The target is the tRNA threonylcarbamoyladenosine biosynthesis protein TsaE from Rhodospirillales.

Target sequence: MARRYARTARTHAPLRQQEKAGGTVLFLDTEDATAALAAHLARLARPGDSILLSGPLGAGKSVLARAFLRAFCSSPGMEVPSPTYTLVQPYAGPICTAHHFDLWRLGGPDELDELGWDDARDGLVLVEWPERLEDMTPPDALHITLAVLPDGRRTARLHGWADRLPPTLTDTGAAP

Starting binder: SAAEIRRLQQLSYEEALLDVEYRRELRQEKRAVAENGATPESERRIAELEILIAIARKLADLLAAIAERLQRRQRRQQ

Every structure and outcome here is a computed prediction about the interface, not a measurement.

Round 1 makes V20L and R27Y, and the model suggests that they lower affinity. On the binder's first helix, Val20 packs against the target's Glu131 and Glu134, while Arg27 forms salt bridges with Glu134 and Asp135. The variant has no reliable pose. Tyrosine cannot pair charges with those acids, which may be the trouble, though the larger leucine could contribute. The starting design remains the incumbent.

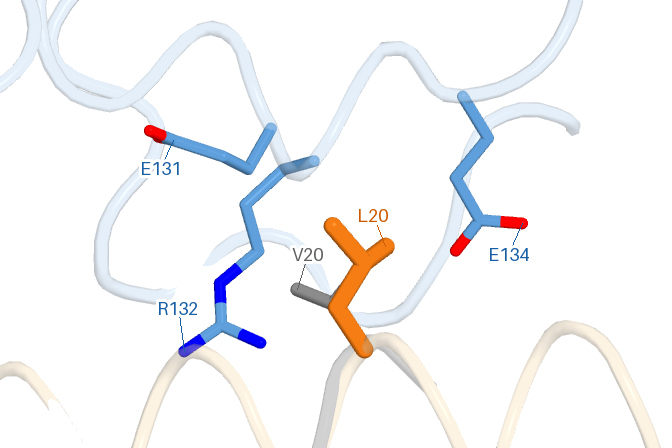
V20L on the incumbent's pose near Glu131, Arg132 and Glu134, with the old side chain gray, the new one orange and target residues blue. These views use one predicted model apiece and draw its polar contacts as dashes; the discussion ignores those that don't recur across predictions.

Round 2 tries L17S and R27K, and my guess from the prediction is that binding weakens. The model cannot place this variant with confidence. Lysine keeps the positive charge, so I suspect either arginine's reach matters or serine is too small to replace the binder's Leu17 against the target's Glu131.

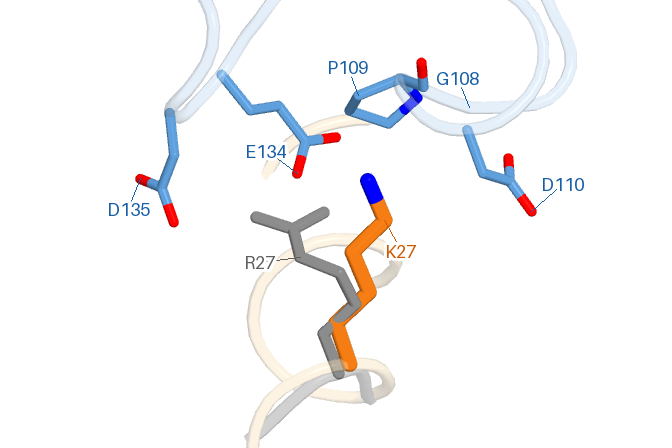
R27K on the incumbent's pose, near the target's Glu134 and Asp135.

In round 3, Y13F and R23E appear to leave the modelled binder worse at binding. The binder's Tyr13 packs against the target's Gly55, Pro56 and Trp129 and hydrogen bonds to Glu131 and the Gly55 backbone. Its Arg23 hydrogen bonds to the target's Gly107 backbone. No dependable pose emerges, perhaps because both edits remove side-chain donors.

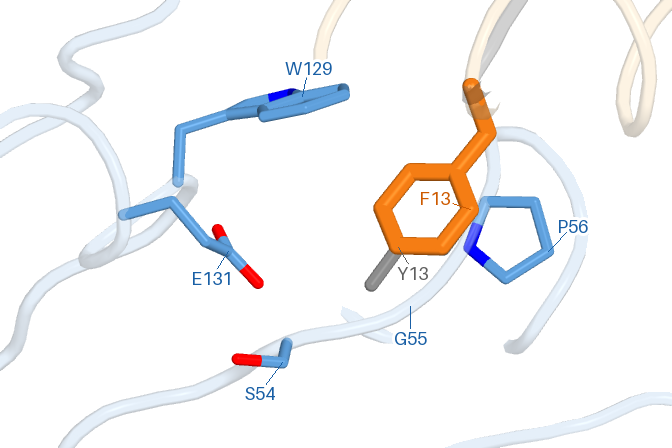
Y13F on the incumbent's pose, among the target's Gly55, Pro56, Trp129 and Glu131.

Given D19P and R57G in round 4, the binder is predicted to bind worse, with its placement uncertain. Proline gives up Asp19's salt bridge to the target's Arg132 and tends to break helices. Glycine may also loosen the binder's second helix, where Arg57 only grazes the target loop from Trp104 to Gly107.

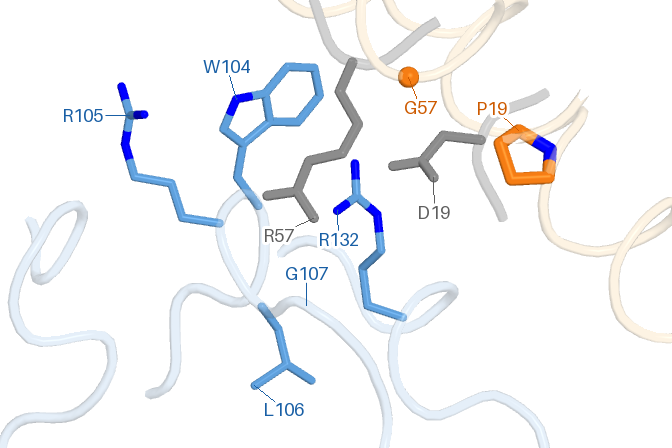
R57G and D19P, with the target's Trp104, Arg105 and Arg132.

Round 5 brings D19E and R23Y, and the model suggests that affinity stays about where it was. Glutamate keeps the salt bridge to the target's Arg132. Tyrosine removes a positive charge near that arginine and trades the Gly107 hydrogen bond for packing on the target's Gly108 and Pro109, while the binder's Arg27 loses Asp135. Gains and losses may cancel, and the incumbent stays.

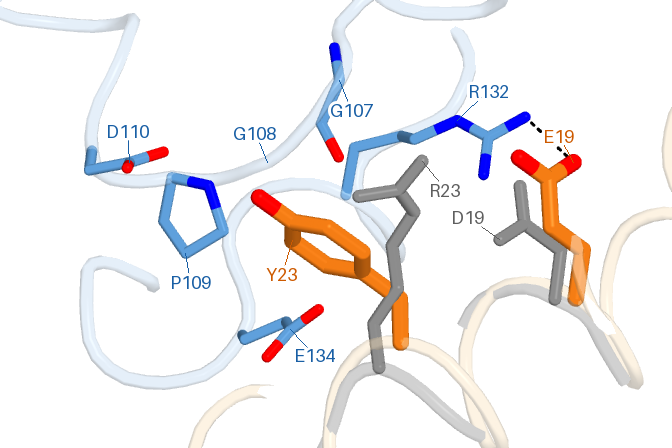
R23Y and D19E, with the target's Gly108, Pro109 and Arg132.

Round 6 pairs Q9M with A60E, and I expect weaker binding. In the incumbent, Gln9 rests on the target's Leu57 and Ala60 on its Trp104. The variant finds no convincing pose. A larger, charged side chain may fit poorly against the indole, though I cannot exclude the methionine.

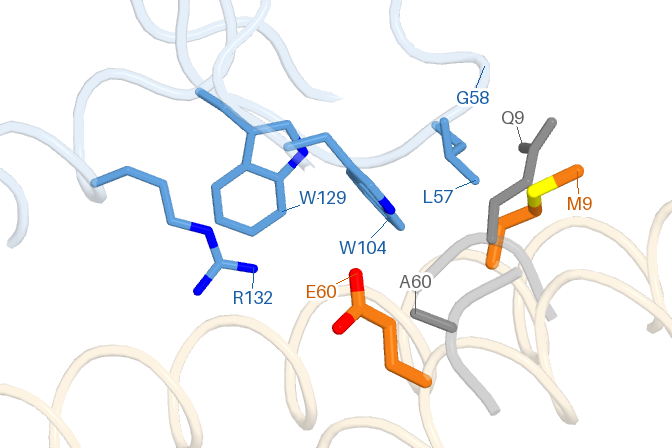
Q9M and A60E, with the target's Leu57 and Trp104.

In round 7, A16G and L18D appear to leave the modelled binder better at binding. Ala16 packs against the target's Trp104 and Trp129, whereas glycine only brushes them, and neither residue at binder position 18 makes steady contact. The pose shifts: the binder's Asp61 gains a salt bridge to the target's Arg105, its Arg57 comes near that same positive charge, and its Arg27 loses Asp135. Perhaps removing the methyl lets the helices reseat. Both edits enter the new incumbent.

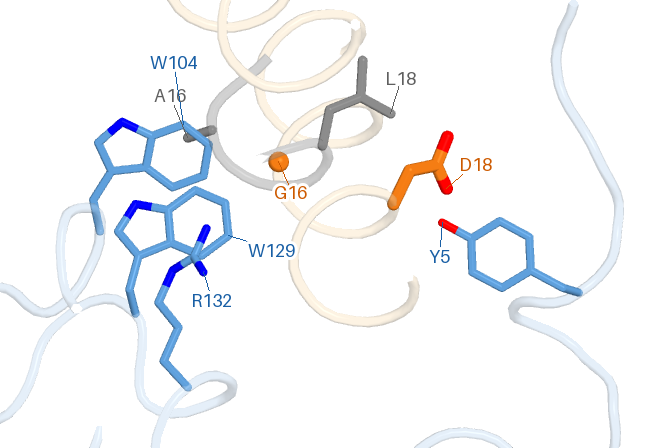
A16G and L18D, with the target's Trp104, Trp129 and Arg132.

With E21D and R27F in round 8, the binder is predicted to bind far worse. Binder position 21 has no steady contact before or after. Phenylalanine gives up Arg27's salt bridge to the target's Glu134, finds nothing lasting in return, and the pose moves. The lost charge pair is my main suspect.

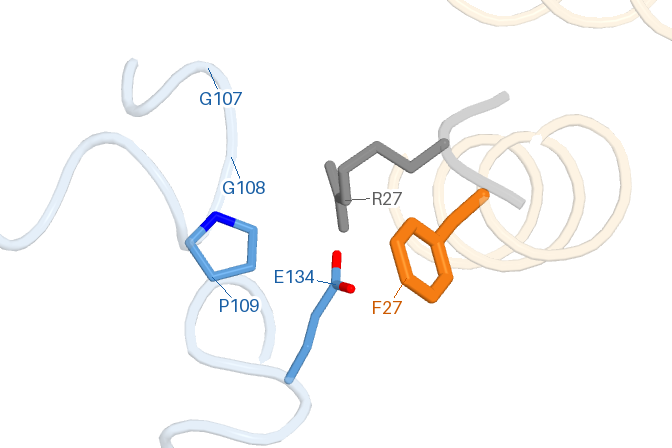
R27F near the target's Gly107, Pro109 and Glu134.

Round 9 makes D18F and R27W, and the model suggests much lower affinity, without a trustworthy pose. The binder's Asp18 has no steady target partner to lose, so I again suspect the aromatic ring at 27, which cannot form a salt bridge with the target's Glu134.

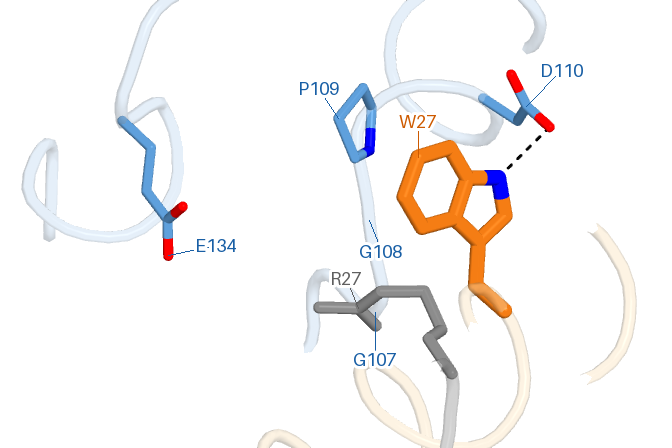
R27W near the target's Pro109, Asp110 and Glu134.

For Y13L and G16R in round 10, my guess from the model is much weaker binding. The complex is not confidently predicted. Leucine lacks both the ring and the hydroxyl that Tyr13 offers the target's Gly55, Pro56 and Trp129. Arginine may also crowd the target's Trp104 and Trp129, which lie close even to glycine.

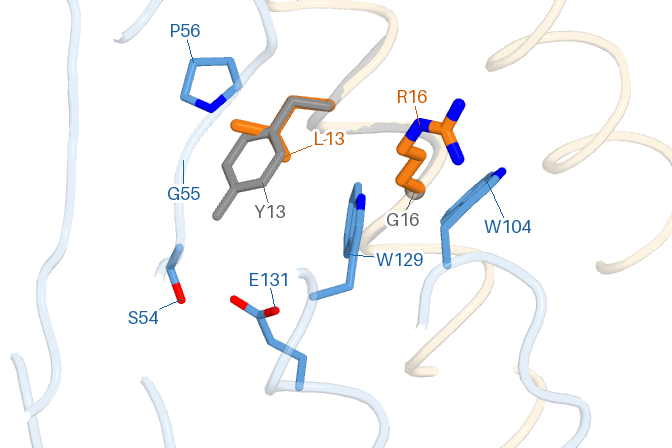
Y13L and G16R on the incumbent's pose, with the target's Gly55, Pro56, Trp104 and Trp129.

In round 11, R24K and R57M appear to improve the modelled binding. Lys24 packs on the target's Glu134, as the arginine does. Met57 removes a positive charge beside the target's Arg105 and lays a flexible, nonpolar chain on Trp104. That looks the likelier source of the gain, although the edits are not tested apart. The incumbent takes both.

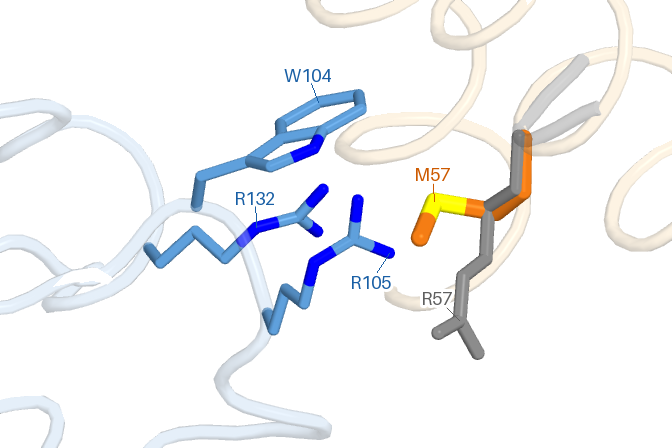
R57M beside the target's Trp104 and Arg105.

Given D19E and R23F in round 12, the binder is predicted to bind far worse, and no pose is secure. In the incumbent, Asp19 pairs with the target's Arg132 and Arg23 sits near it. Glu19 keeps that bridge in round 5, so suspicion falls on phenylalanine, which lacks tyrosine's hydroxyl, but the surrounding design has also changed.

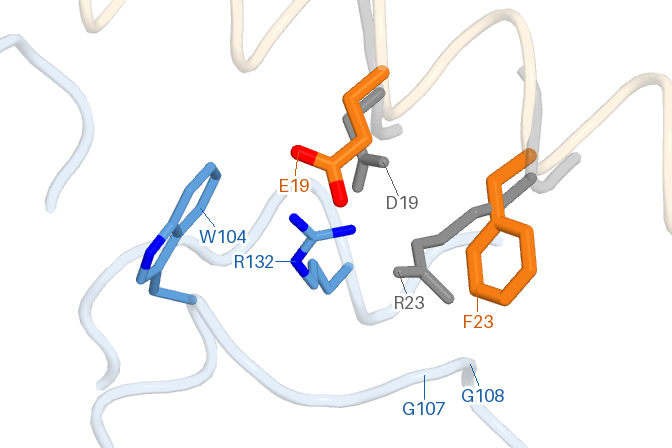
R23F and D19E on the incumbent's pose, near the target's Gly107 and Arg132.

Round 13 tries R6Y and L17A, and the model suggests a large drop in affinity. Tyr6 still packs on the target's strand at Val148 but lacks Arg6's hydrogen bond to the Pro150 backbone. Ala17 hardly reaches the target's Trp129, where Leu17 covers both it and Glu131. The binder also loses the backbone hydrogen bonds from Tyr13 to Gly55 and Arg27 to Gly107, along with Lys24's packing on Glu134, as though the whole first helix has loosened.

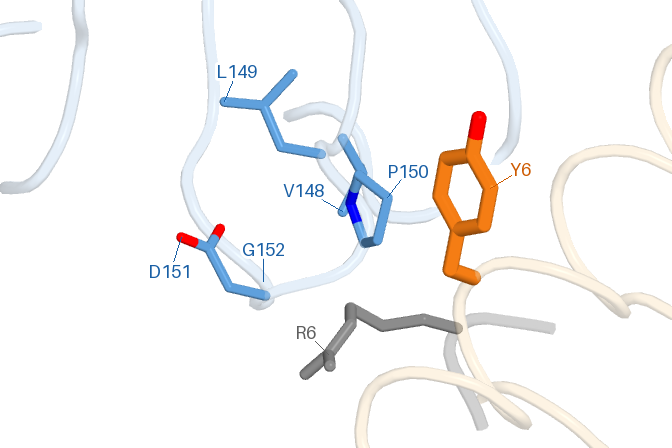
R6Y beside the target's Val148, Leu149 and Pro150.

Round 14 introduces S12N and I66L, and I expect stronger binding. Ser12 has no steady contact, but the longer asparagine packs on the target's Leu57. Position 66, on the binder's second helix, has no steady partner either way. The added packing plausibly helps, though leucine could also stabilize its helix. Both edits are carried forward.

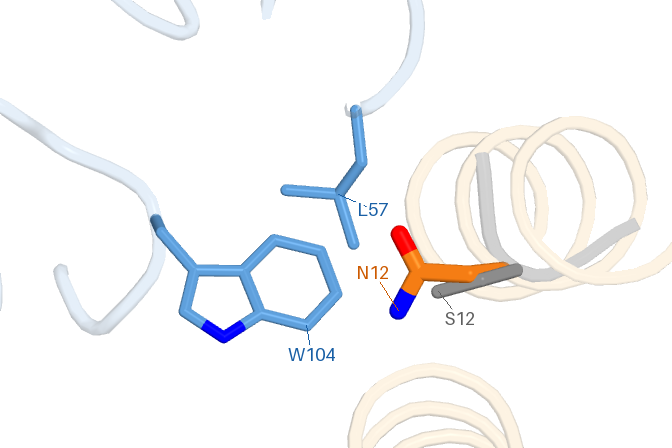
S12N near the target's Leu57 and Trp104.

In round 15, R27H and A64R appear to leave the modelled binder worse at binding. His27 hydrogen bonds to the target's Glu134 but loses arginine's salt bridge and its bond to Gly107. Arg64 packs on the target's Leu57, which alanine only skims, yet brings positive charge near Arg105. As the pose shifts, the binder's Arg23 picks up Gly107 and packs on Arg132, while its Leu17 leaves Trp129. The new contacts apparently do not repay the losses.

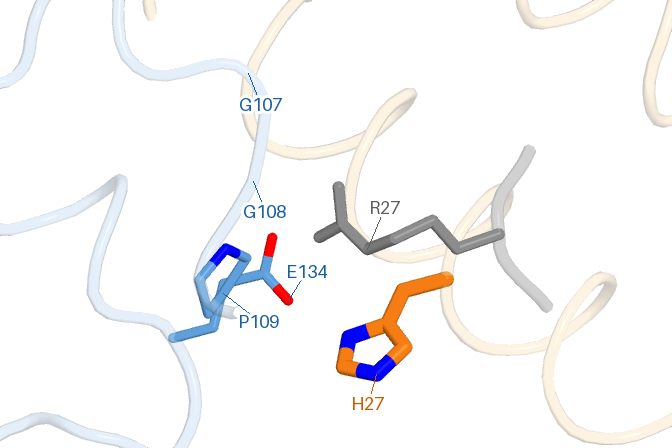
R27H near the target's Gly107 and Glu134.

With D19N and R23Q in round 16, the binder is predicted to bind far worse. Asn19 reduces the salt bridge with the target's Arg132 to a hydrogen bond. Gln23 removes a like charge near Arg132 but makes only glancing contacts, and the binder's Leu17 slips off the target's Trp129. I infer that any relief from repulsion is worth less than the charge pair and packing.

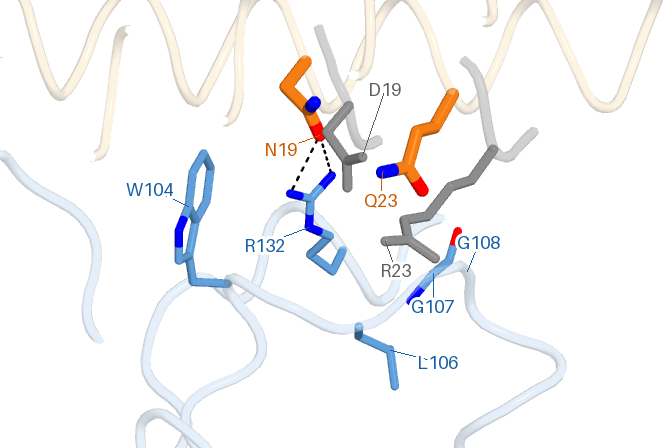
R23Q and D19N, with the target's Gly107 and Arg132.

Round 17 makes N12P and Y13E, and the model suggests far lower affinity, with no reliable placement. Proline replaces the asparagine resting on the target's Leu57 and may kink the helix. Glutamate removes Tyr13's ring and puts an acid near the target's Glu131, where tyrosine makes a hydrogen bond.

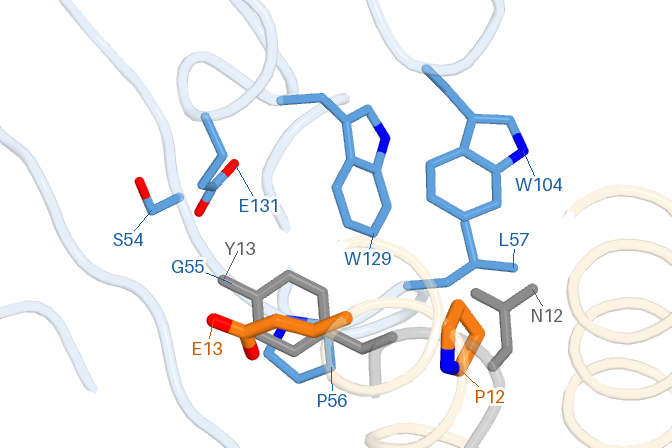
Y13E and N12P, with the target's Gly55, Leu57, Trp129 and Glu131.

The best design is the incumbent from round 14, carrying S12N, A16G, L18D, R24K, R57M and I66L. Its interface is confidently modelled, and it is predicted to bind far better than the start.

Final binder: SAAEIRRLQQLNYEEGLDDVEYRKELRQEKRAVAENGATPESERRIAELEILIAIAMKLADLLAALAERLQRRQRRQQ

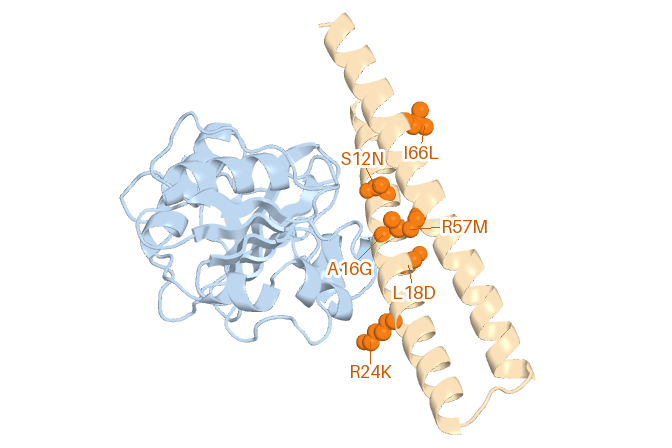
The final complex, with the target pale blue, the binder pale orange and the side chains that differ from the start as orange spheres.

Because the edits come in pairs, preferences at single positions remain inferences. On the binder's first helix, the predictions favor Tyr13, packing on the target's Gly55, Pro56 and Trp129 and hydrogen bonding to Gly55 and Glu131. They favor an acid at binder position 19 for the target's Arg132, and arginine at 27 for its Glu134 and Gly107 backbone. The binder's Arg6 holds the target's Pro150 backbone, Gln9 and Asn12 cover Leu57, and Leu17, Val20 and Lys24 pack along the surface from Trp129 to Glu134. Binder position 16 seems best kept tiny.

On the second helix, the predictions favor nonpolar Met57 and small Ala60 against the target's Trp104, with Asp61 pairing with its Arg105. They argue against positive charge near that arginine, proline within the first helix, aromatic rings at binder position 27, shrinking Leu17, and any of the tested replacements for Tyr13.